The binder covers a mostly helical surface of a DUF5063 domain-containing protein from Bacteroidota, where aromatic and aliphatic side chains lie among charged ones and acidic loops run alongside. Every structure and every effect on binding described here comes from a prediction model, and none from a laboratory test.

Target sequence: MSELRKLIDGITEFGTNPNVELDDNTEILKKQLVGIYHEFLNVEPEFDDGDFEEEPDFDYKKILKNVKFNFPDFGWYSTILDTNQMEPNVEIGIGDELDDLTDIIKDLLEIKWRMENTTEKDAIWHFELKMRTHAEQHIVDLLKRLKERNG

Starting design, a 70-residue minibinder: GEAVKRKRLRIALKALLAAAGLDTPEAFAEVDRMTDDEAVSSMRELVTYNPAFRRPRRDLLPLIERLASE

Structure prediction before any mutation:
């Protein structure tokens, strides 16, 4: 089992099991997110042109519910939308730890499904795509927020 | 080949639509009817102008050009 698969299993557990009982869920999550990002930076995707079924539409609300059970203190935070902006033109947005993690888990569940139901090559190619189009920014935002959460 | 490139472009555009919350069955059917040039143009437009991609835009534009050139 690849390191990527182990990280996906660990992270997605927070969205599929409402009662993850680890010593420190947040610290484990941080390590897993760093690990996923490391795997992403080293990925060598190759397109698999096989004729595969589409992944199921994993239910955001169900994932969010489990994430809330496992991280009851997660919530909103301030974020800078464009780090190239300088005062007085800095745009401030609102991030959400719950949304970040739910979006990450939903994307990773789709990759997990491909690892189980298509080919590893197909799963890896889609992993790069989903990271670049969606999950990467959530991971970076969440990691920064988790670092700053307790000072 | 050309058929492989066509398939790859459609999957990528659908992923962008999904990331933007625009992944309706009608939108996906329209993607399936596009030429390769239309799909690439749609991806560029989506990434350039849709607020969902404001932050990842710099990384997405090279990806689109890679997919278009292969």
């Amino acid at each position: 089992m690849s390191e990527l698969r182990k990280l996906i299993d660990g992270i997605t557990e927070f969205g599929t099991n409402p009662n993850v009982e680890l010593d420190d869920n947040t610290e484990i999550l941080k390590k897993q997110l760093v690990g996923i990002y490391h795997e992403f930076l080293n990925v060598e995707p190759e397109f698999d042109d096989g004729d595969f079924e589409e992944e199921p539409d994993f239910d955001y609300k169900k994932i969010l519910k489990n994430v809330k059970f496992n991280f009851p203190d997660f919530g909103w935070y301030s974020t800078i939308l464009d780090t190239n902006q300088m005062e007085p033109n800095v745009e401030i947005g609102i991030g959400d730890e719950l949304d970040d993690l739910t979006d990450i888990i939903k994307d990773l569940l789709e990759i997990k499904w491909r690892m189980e139901n298509t080919t590893e090559k197909d799963a890896i190619w889609h992993f790069e795509l989903k990271m670049r189009t969606h999950a990467e920014q959530h991971i970076v935002d969440l990691l920064k927020r988790l670092k700053e959460r307790n000072g | 080949g050309e058929a492989v490139k066509r398939k790859r472009l459609r999957i990528a555009l659908k992923a962008l639509l999904a990331a933007a919350g625009l992944d309706t069955p009608e939108a996906f059917a329209e993607v399936d009817r596009m030429t390769d040039d239309e799909a690439v143009s749609s991806m560029r437009e989506l990434v350039t102008y849709n607020p969902a991609f404001r932050r990842p835009r710099r990384d997405l534009l090279p990806l689109i050009e890679r997919l278009a050139s292969e």

Helix 1 of the binder runs from the target's F47 loop past W125 and L129 to T133 and H134. Binder helix 4 meets the target's R132 and T133 and reaches several acidic residues around them. Each variant is made from the incumbent, the best design so far, and compared with it.

## Variant 1

The mutations are R to V at position 8, A to Y at position 19 and R to N at position 54. Predicted affinity is much lower. Binder V8 keeps the arginine's contacts with target F47 and W125, and Y19 adds a hydrogen bond to target D107. However, N54 in helix 4 gives up salt bridges to target D82 and E91, and binder A15 loses target L129. The missing bridges or crowding by the tyrosine could be responsible, but the mutations cannot be separated.

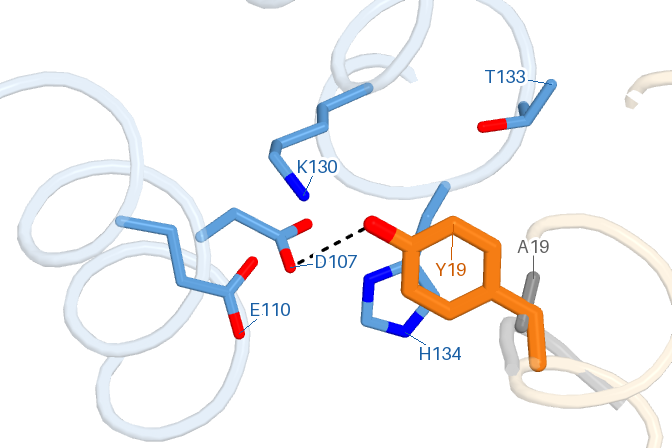
A to Y at binder position 19 near target D107, T133 and H134, with the old side chain gray, the new one orange and target residues blue. These views use one predicted model apiece and draw its polar contacts as dashes; a bond that most other predictions lack is treated as absent in the text.

## Variant 2

Helix 1 takes R to K at position 8, I to T at position 11 and L to Q at position 16. This variant is far inferior by the score. The binder moves, and its K8 gains a salt bridge to target D122. Binder I11 had rested against target F47, W125 and H126, whereas T11 only grazes H126 and L129; Q16 likewise keeps little of the leucine's contact with target T133. Making two hydrophobic contact residues polar plausibly costs more than the bridge returns.

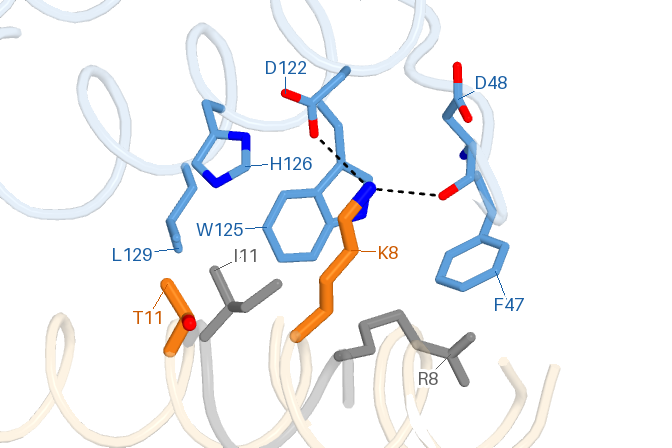
R to K at position 8 and I to T at position 11, with target F47, D122, W125 and H126.

## Variant 3

With A to V at position 19, predicted affinity is essentially unchanged. Valine touches target T133 and H134 as alanine does, and binder R55 picks up a hydrogen bond to the backbone of target L81. This spot on helix 1 seems to accept a little more bulk without rewarding it.

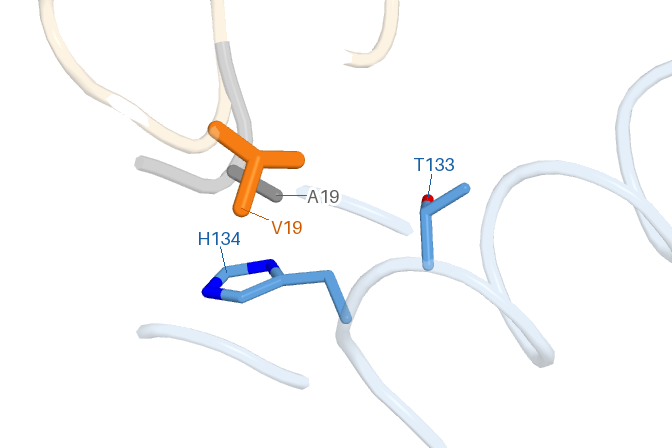
A to V at position 19, beside target T133 and H134.

## Variant 4

A to L at position 15 gives lower predicted affinity. Leucine meets the same target residue, L129, while binder I11 loses target H126 and binder A19 loses target H134. With contacts fading on either side, the branched side chain may be wedging helix 1 away from the surface.

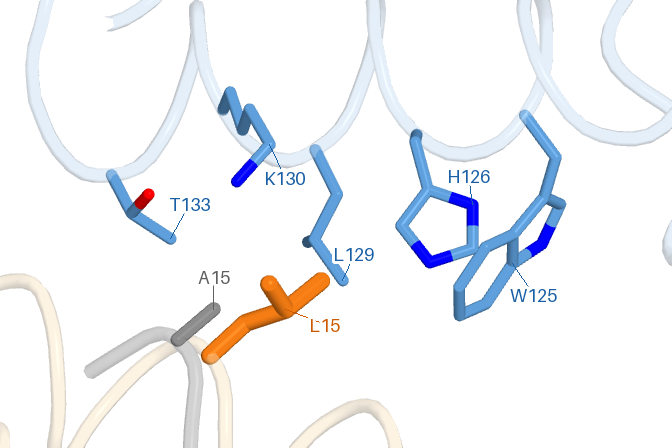
A to L at position 15, among target H126, L129, K130 and T133.

## Variant 5

The mutation is K to M at position 7, and the result is inferior by the score. The binder's lysine lies against target F47 and donates hydrogen bonds to the backbone of D49 and G50. Methionine touches F47 and D49 but has no side-chain donor. The acidic loop appears to favor an amino group at the end of the hydrocarbon chain.

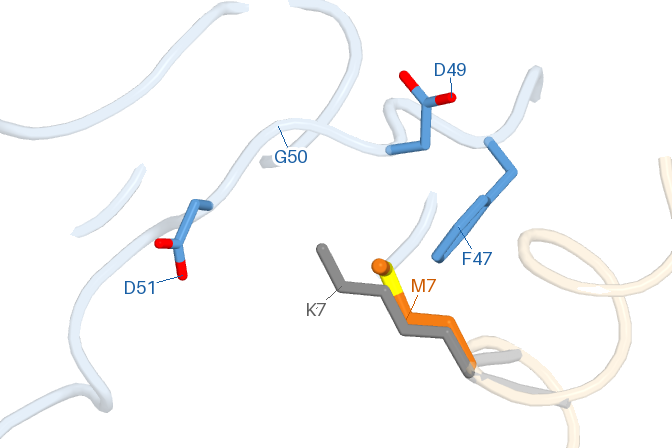
K to M at position 7, with target F47, D49 and G50.

## Variant 6

L to Y at position 63 makes predicted affinity higher. In binder helix 4, leucine contacts only target R132, while tyrosine extends across E128, L129 and R132. The broad ring probably covers more of the target helix, with a hydroxyl that suits its charged surroundings. This variant becomes the incumbent, and Y63 is carried forward.

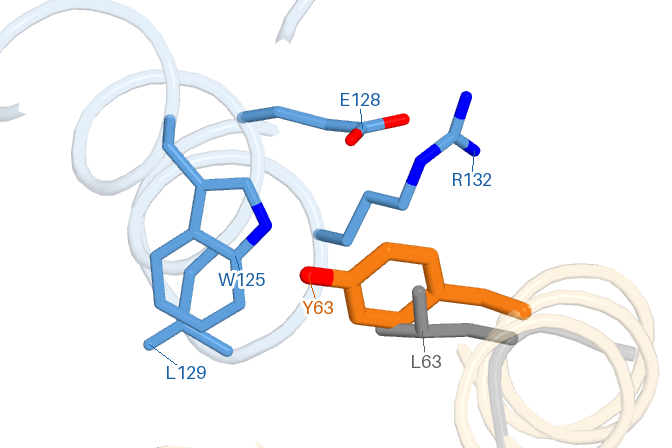
L to Y at position 63, against target E128, L129 and R132.

## Variant 7

After R to Q at position 10, the score shows no real difference. Although this residue belongs to helix 1, neither side chain makes lasting contact with the target, which probably explains why its charge is dispensable.

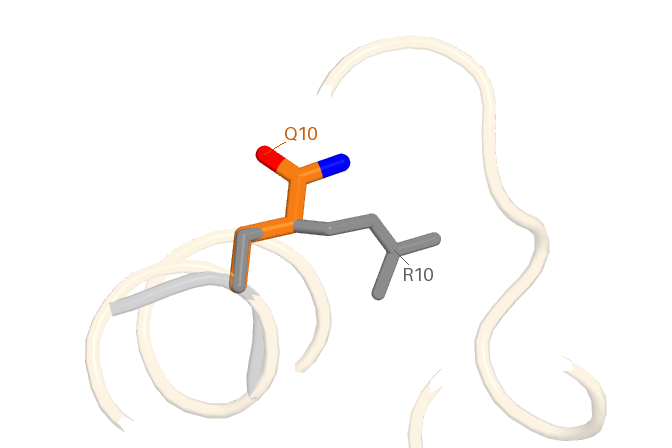
R to Q at position 10, with no target residue near enough to draw.

## Variant 8

This variant combines R to K at position 8, S to A at position 41 and R to P at position 58. Predicted affinity stays level. Binder K8 retains target F47 and W125, bridges to D122 and bonds to the D48 backbone. The binder resettles: its G1 and V4 gain contacts on the acidic loop while its K7 loses them, perhaps an even trade. Position 41 is off the interface, and the proline removes only a glancing contact with target N84.

Since K8 is tolerated here, the mutations at positions 11 and 16 are the likelier cause of the drop in variant 2.

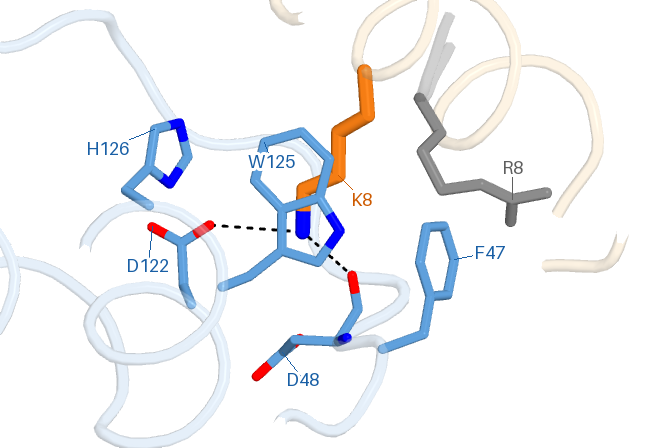
R to K at position 8, with target F47, D48, D122 and W125.

## Variant 9

D to Q at position 59 leaves the design on a par with the incumbent by the score. The aspartate in binder helix 4 sits near target E136, another negative charge. Glutamine removes that pairing and forms no contact of its own, so any repulsion was probably mild.

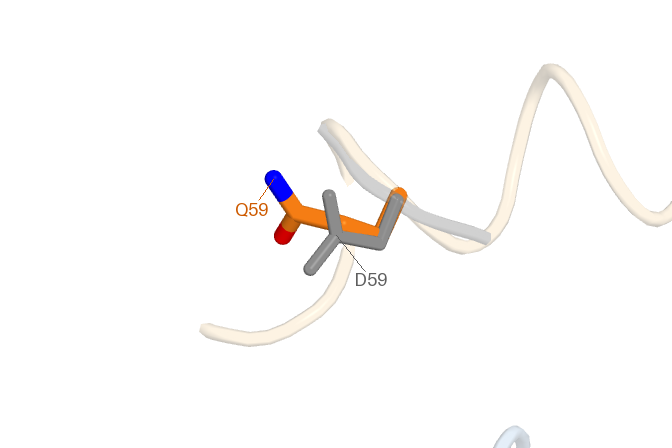
D to Q at position 59, with no target residue within drawing range.

## Variant 10

R to K at position 8 comes with A to E at position 15 and E to T at position 45. Predicted affinity hardly moves. Binder K8 again reaches target D122, with the same exchange of loop contacts as in variant 8, and position 45 stays clear of the target. Binder E15 keeps target L129 and forms a salt bridge with K130, but also approaches the acidic E55 and E110. Attraction and repulsion may cancel. Unlike leucine, this larger side chain has a polar partner, so size alone does not seem to govern position 15.

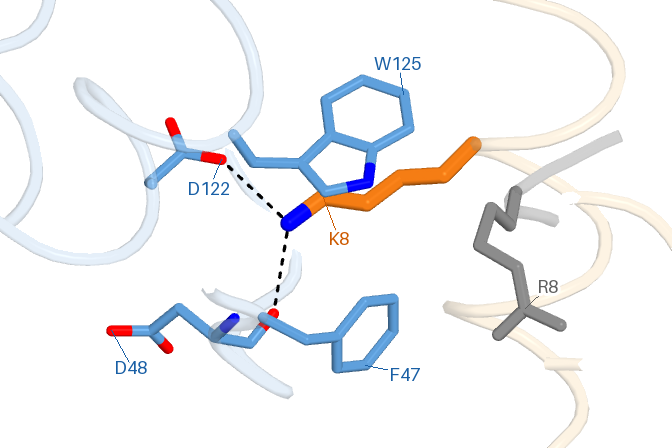
R to K at position 8, beside target F47, D48, D122 and W125.

## Variant 11

For A to K at position 18, the score is about the same as the incumbent's. Alanine does not engage the target, whereas lysine reaches from helix 1 to form salt bridges with target E55 and E110. It also comes near target K106 and K130, whose positive charges may offset the gain. The mutation is not kept at this step.

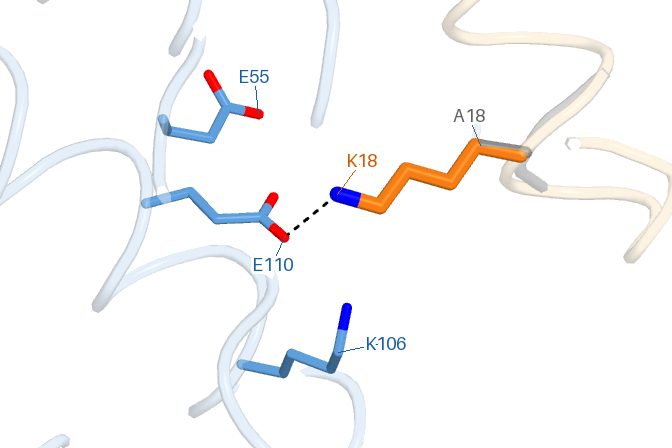
A to K at position 18, with target E55, K106 and E110.

## Variant 12

The mutations are A to V at position 12, L to M at position 60 and R to D at position 66. Together they are inferior by the score. Binder V12 makes fuller contact than alanine, meeting target W125 and L129, and M60 keeps the leucine's partners, R132 and T133. Binder D66 loses the arginine's salt bridge to target E128, and Y63 also parts from E128. Weaker engagement of that glutamate is a reasonable explanation, though no mutation is isolated.

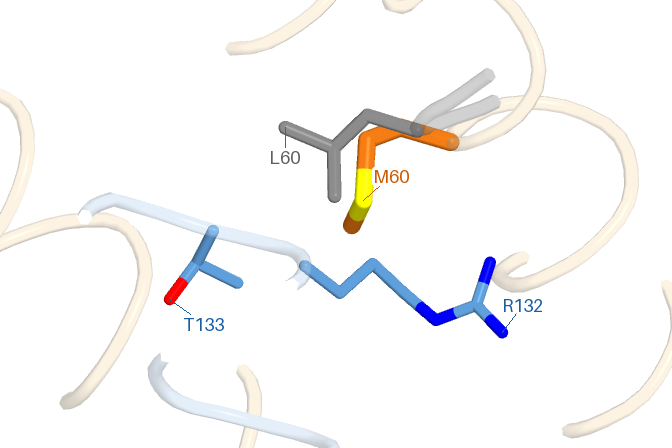
L to M at position 60, against target R132 and T133.

## Variant 13

With A to D at position 12, A to F at position 15 and L to F at position 60, predicted affinity is far lower. The model cannot place the binder reliably, so the new contacts are unknown. In the incumbent, these residues face target L129, R132 and T133. A charge beside the leucine and two bulky rings could each disturb that fit.

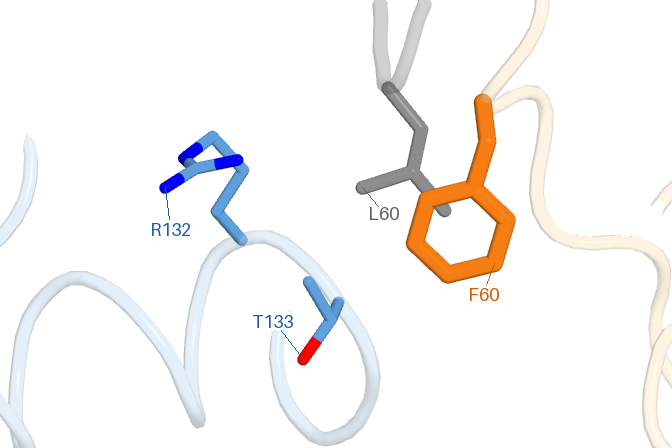
L to F at position 60, shown with target R132 and T133.

## Variant 14

S to G at position 69 has no appreciable effect on predicted affinity. Both residues stay away from the target. Glycine tends to loosen a helix, but that probably matters little so near the binder's C terminus.

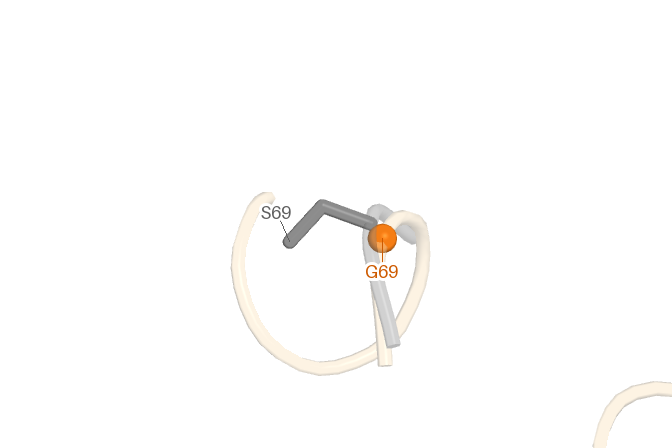
S to G at position 69, with no target residue close enough to show.

## Variant 15

A to L at position 12 is neither superior nor inferior by the score. Alanine just brushes target L129 and leucine sits more fully against it, while binder I11 loses target H126. There appears to be room for an aliphatic side chain here, which makes V12 a less likely cause of the decline in variant 12.

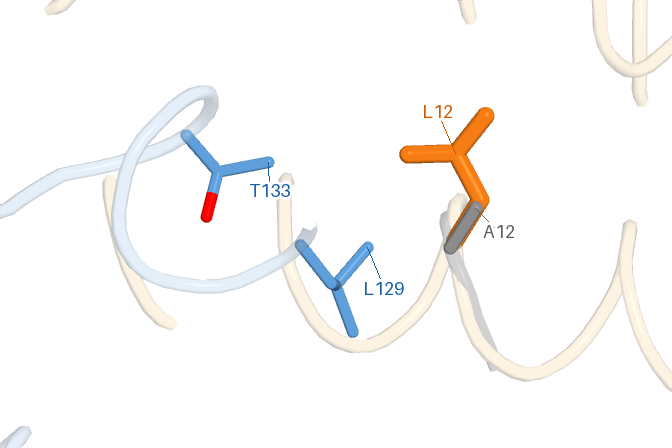
A to L at position 12, near target L129 and T133.

## Variant 16

The mutation is V to K at position 4, and predicted affinity holds steady. Lysine takes over the valine's contacts with target F47 and D49, and binder K7 adds a contact with D49. No salt bridge forms, suggesting that the lysine serves mainly as a hydrocarbon surface.

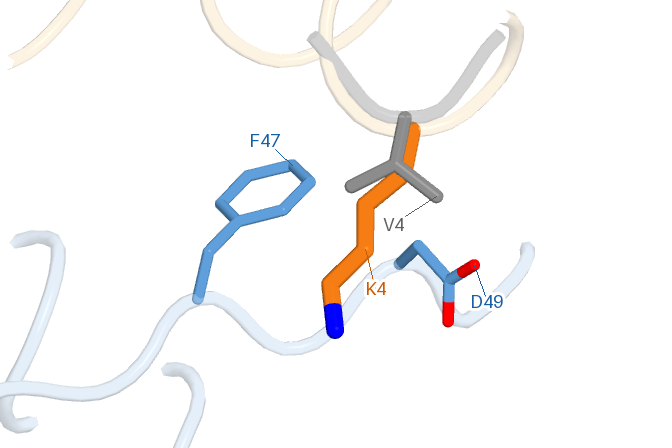
V to K at position 4, beside target F47 and D49.

## Variant 17

R to M at position 8 matches the incumbent by the score. Methionine lies against target F47 and W125 just as arginine does. A long chain along these aromatic rings seems sufficient, with or without a charge. This contrasts with binder position 7, where methionine costs hydrogen bonds.

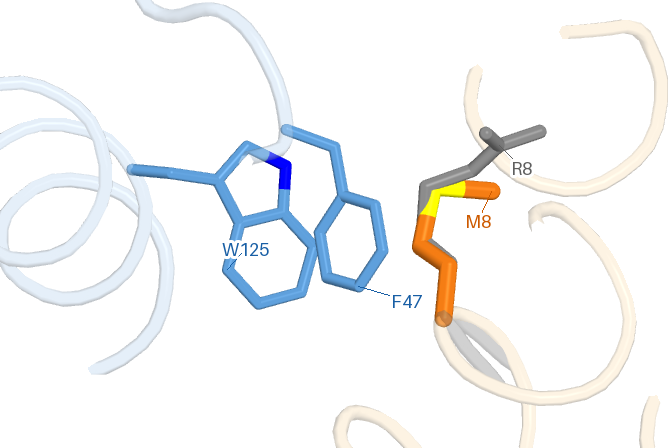
R to M at position 8, against target F47 and W125.

## Variant 18

This variant has A to K at position 18, D to S at position 36 and E to Q at position 70. Its predicted affinity is higher. Binder K18 again bridges to target E55 and E110 near K106 and K130, and binder I11 loses target H126. Positions 36, in helix 3, and 70, at the chain's end, lie off the interface.

K18 alone made no difference in variant 11, so the contacts do not explain the gain. Removing two negative charges may help against an acid-rich target, possibly in concert with the lysine. All three mutations are carried forward.

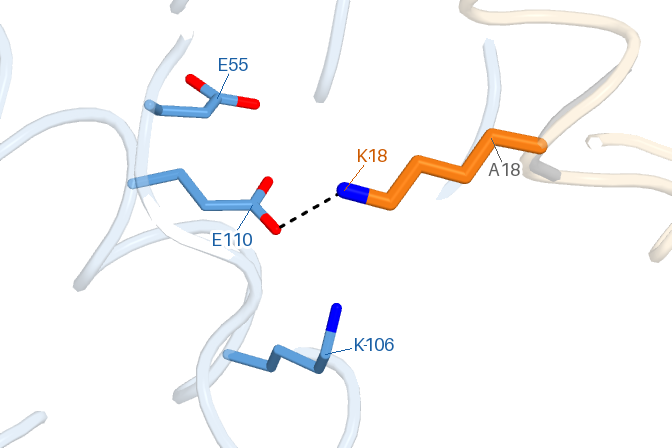
A to K at position 18, shown with target E55, K106 and E110.

## The resulting design

Variant 18 is the best overall. It differs from the start by K18, S36, Y63 and Q70, has higher predicted affinity, and its interface is modelled with confidence.

Final sequence: GEAVKRKRLRIALKALLKAAGLDTPEAFAEVDRMTSDEAVSSMRELVTYNPAFRRPRRDLLPYIERLASQ

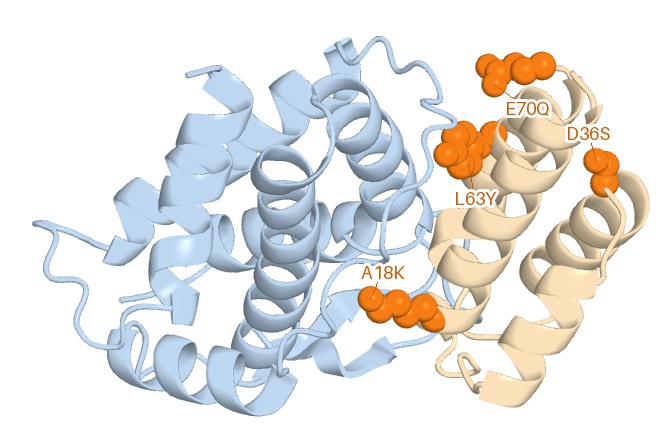
The whole final complex, with the target pale blue, the binder pale orange and side chains that differ from the start as orange spheres.

## What this target wants from a binder

On binder helix 1, the predictions favor a lysine at position 7 that can hydrogen bond to the backbone of target D49 and G50. Position 8 covers target F47 and W125 about equally well with arginine or methionine, and accepts lysine in the combinations of variants 8 and 10. Hydrophobic I11, against the same rings, and L16, against target T133, look worth keeping, although they were only changed together. Alanine suffices at positions 15 and 19, and positions 4 and 12 allow some latitude.

On helix 4, the predictions favor tyrosine at position 63 across target E128, L129 and R132, the only mutation that helps on its own. The best design also retains L60 against target R132 and T133, and arginines at positions 54, 55 and 66 paired with target E91, D141 and E128. Evidence for positions 54, 60 and 66 comes from combined mutations, and position 55 is untested. K18 is favored only alongside the removal of two distant acidic side chains.

The predictions argue against removing the hydrogen-bond donor at position 7 or placing leucine at position 15. Less certainly, they discourage polar residues at 11 and 16, aromatic rings at 15, 19 and 60, aspartate at 12, and loss of the helix 4 salt bridges. A new salt bridge among the target's mixed charges is not, by itself, expected to strengthen binding.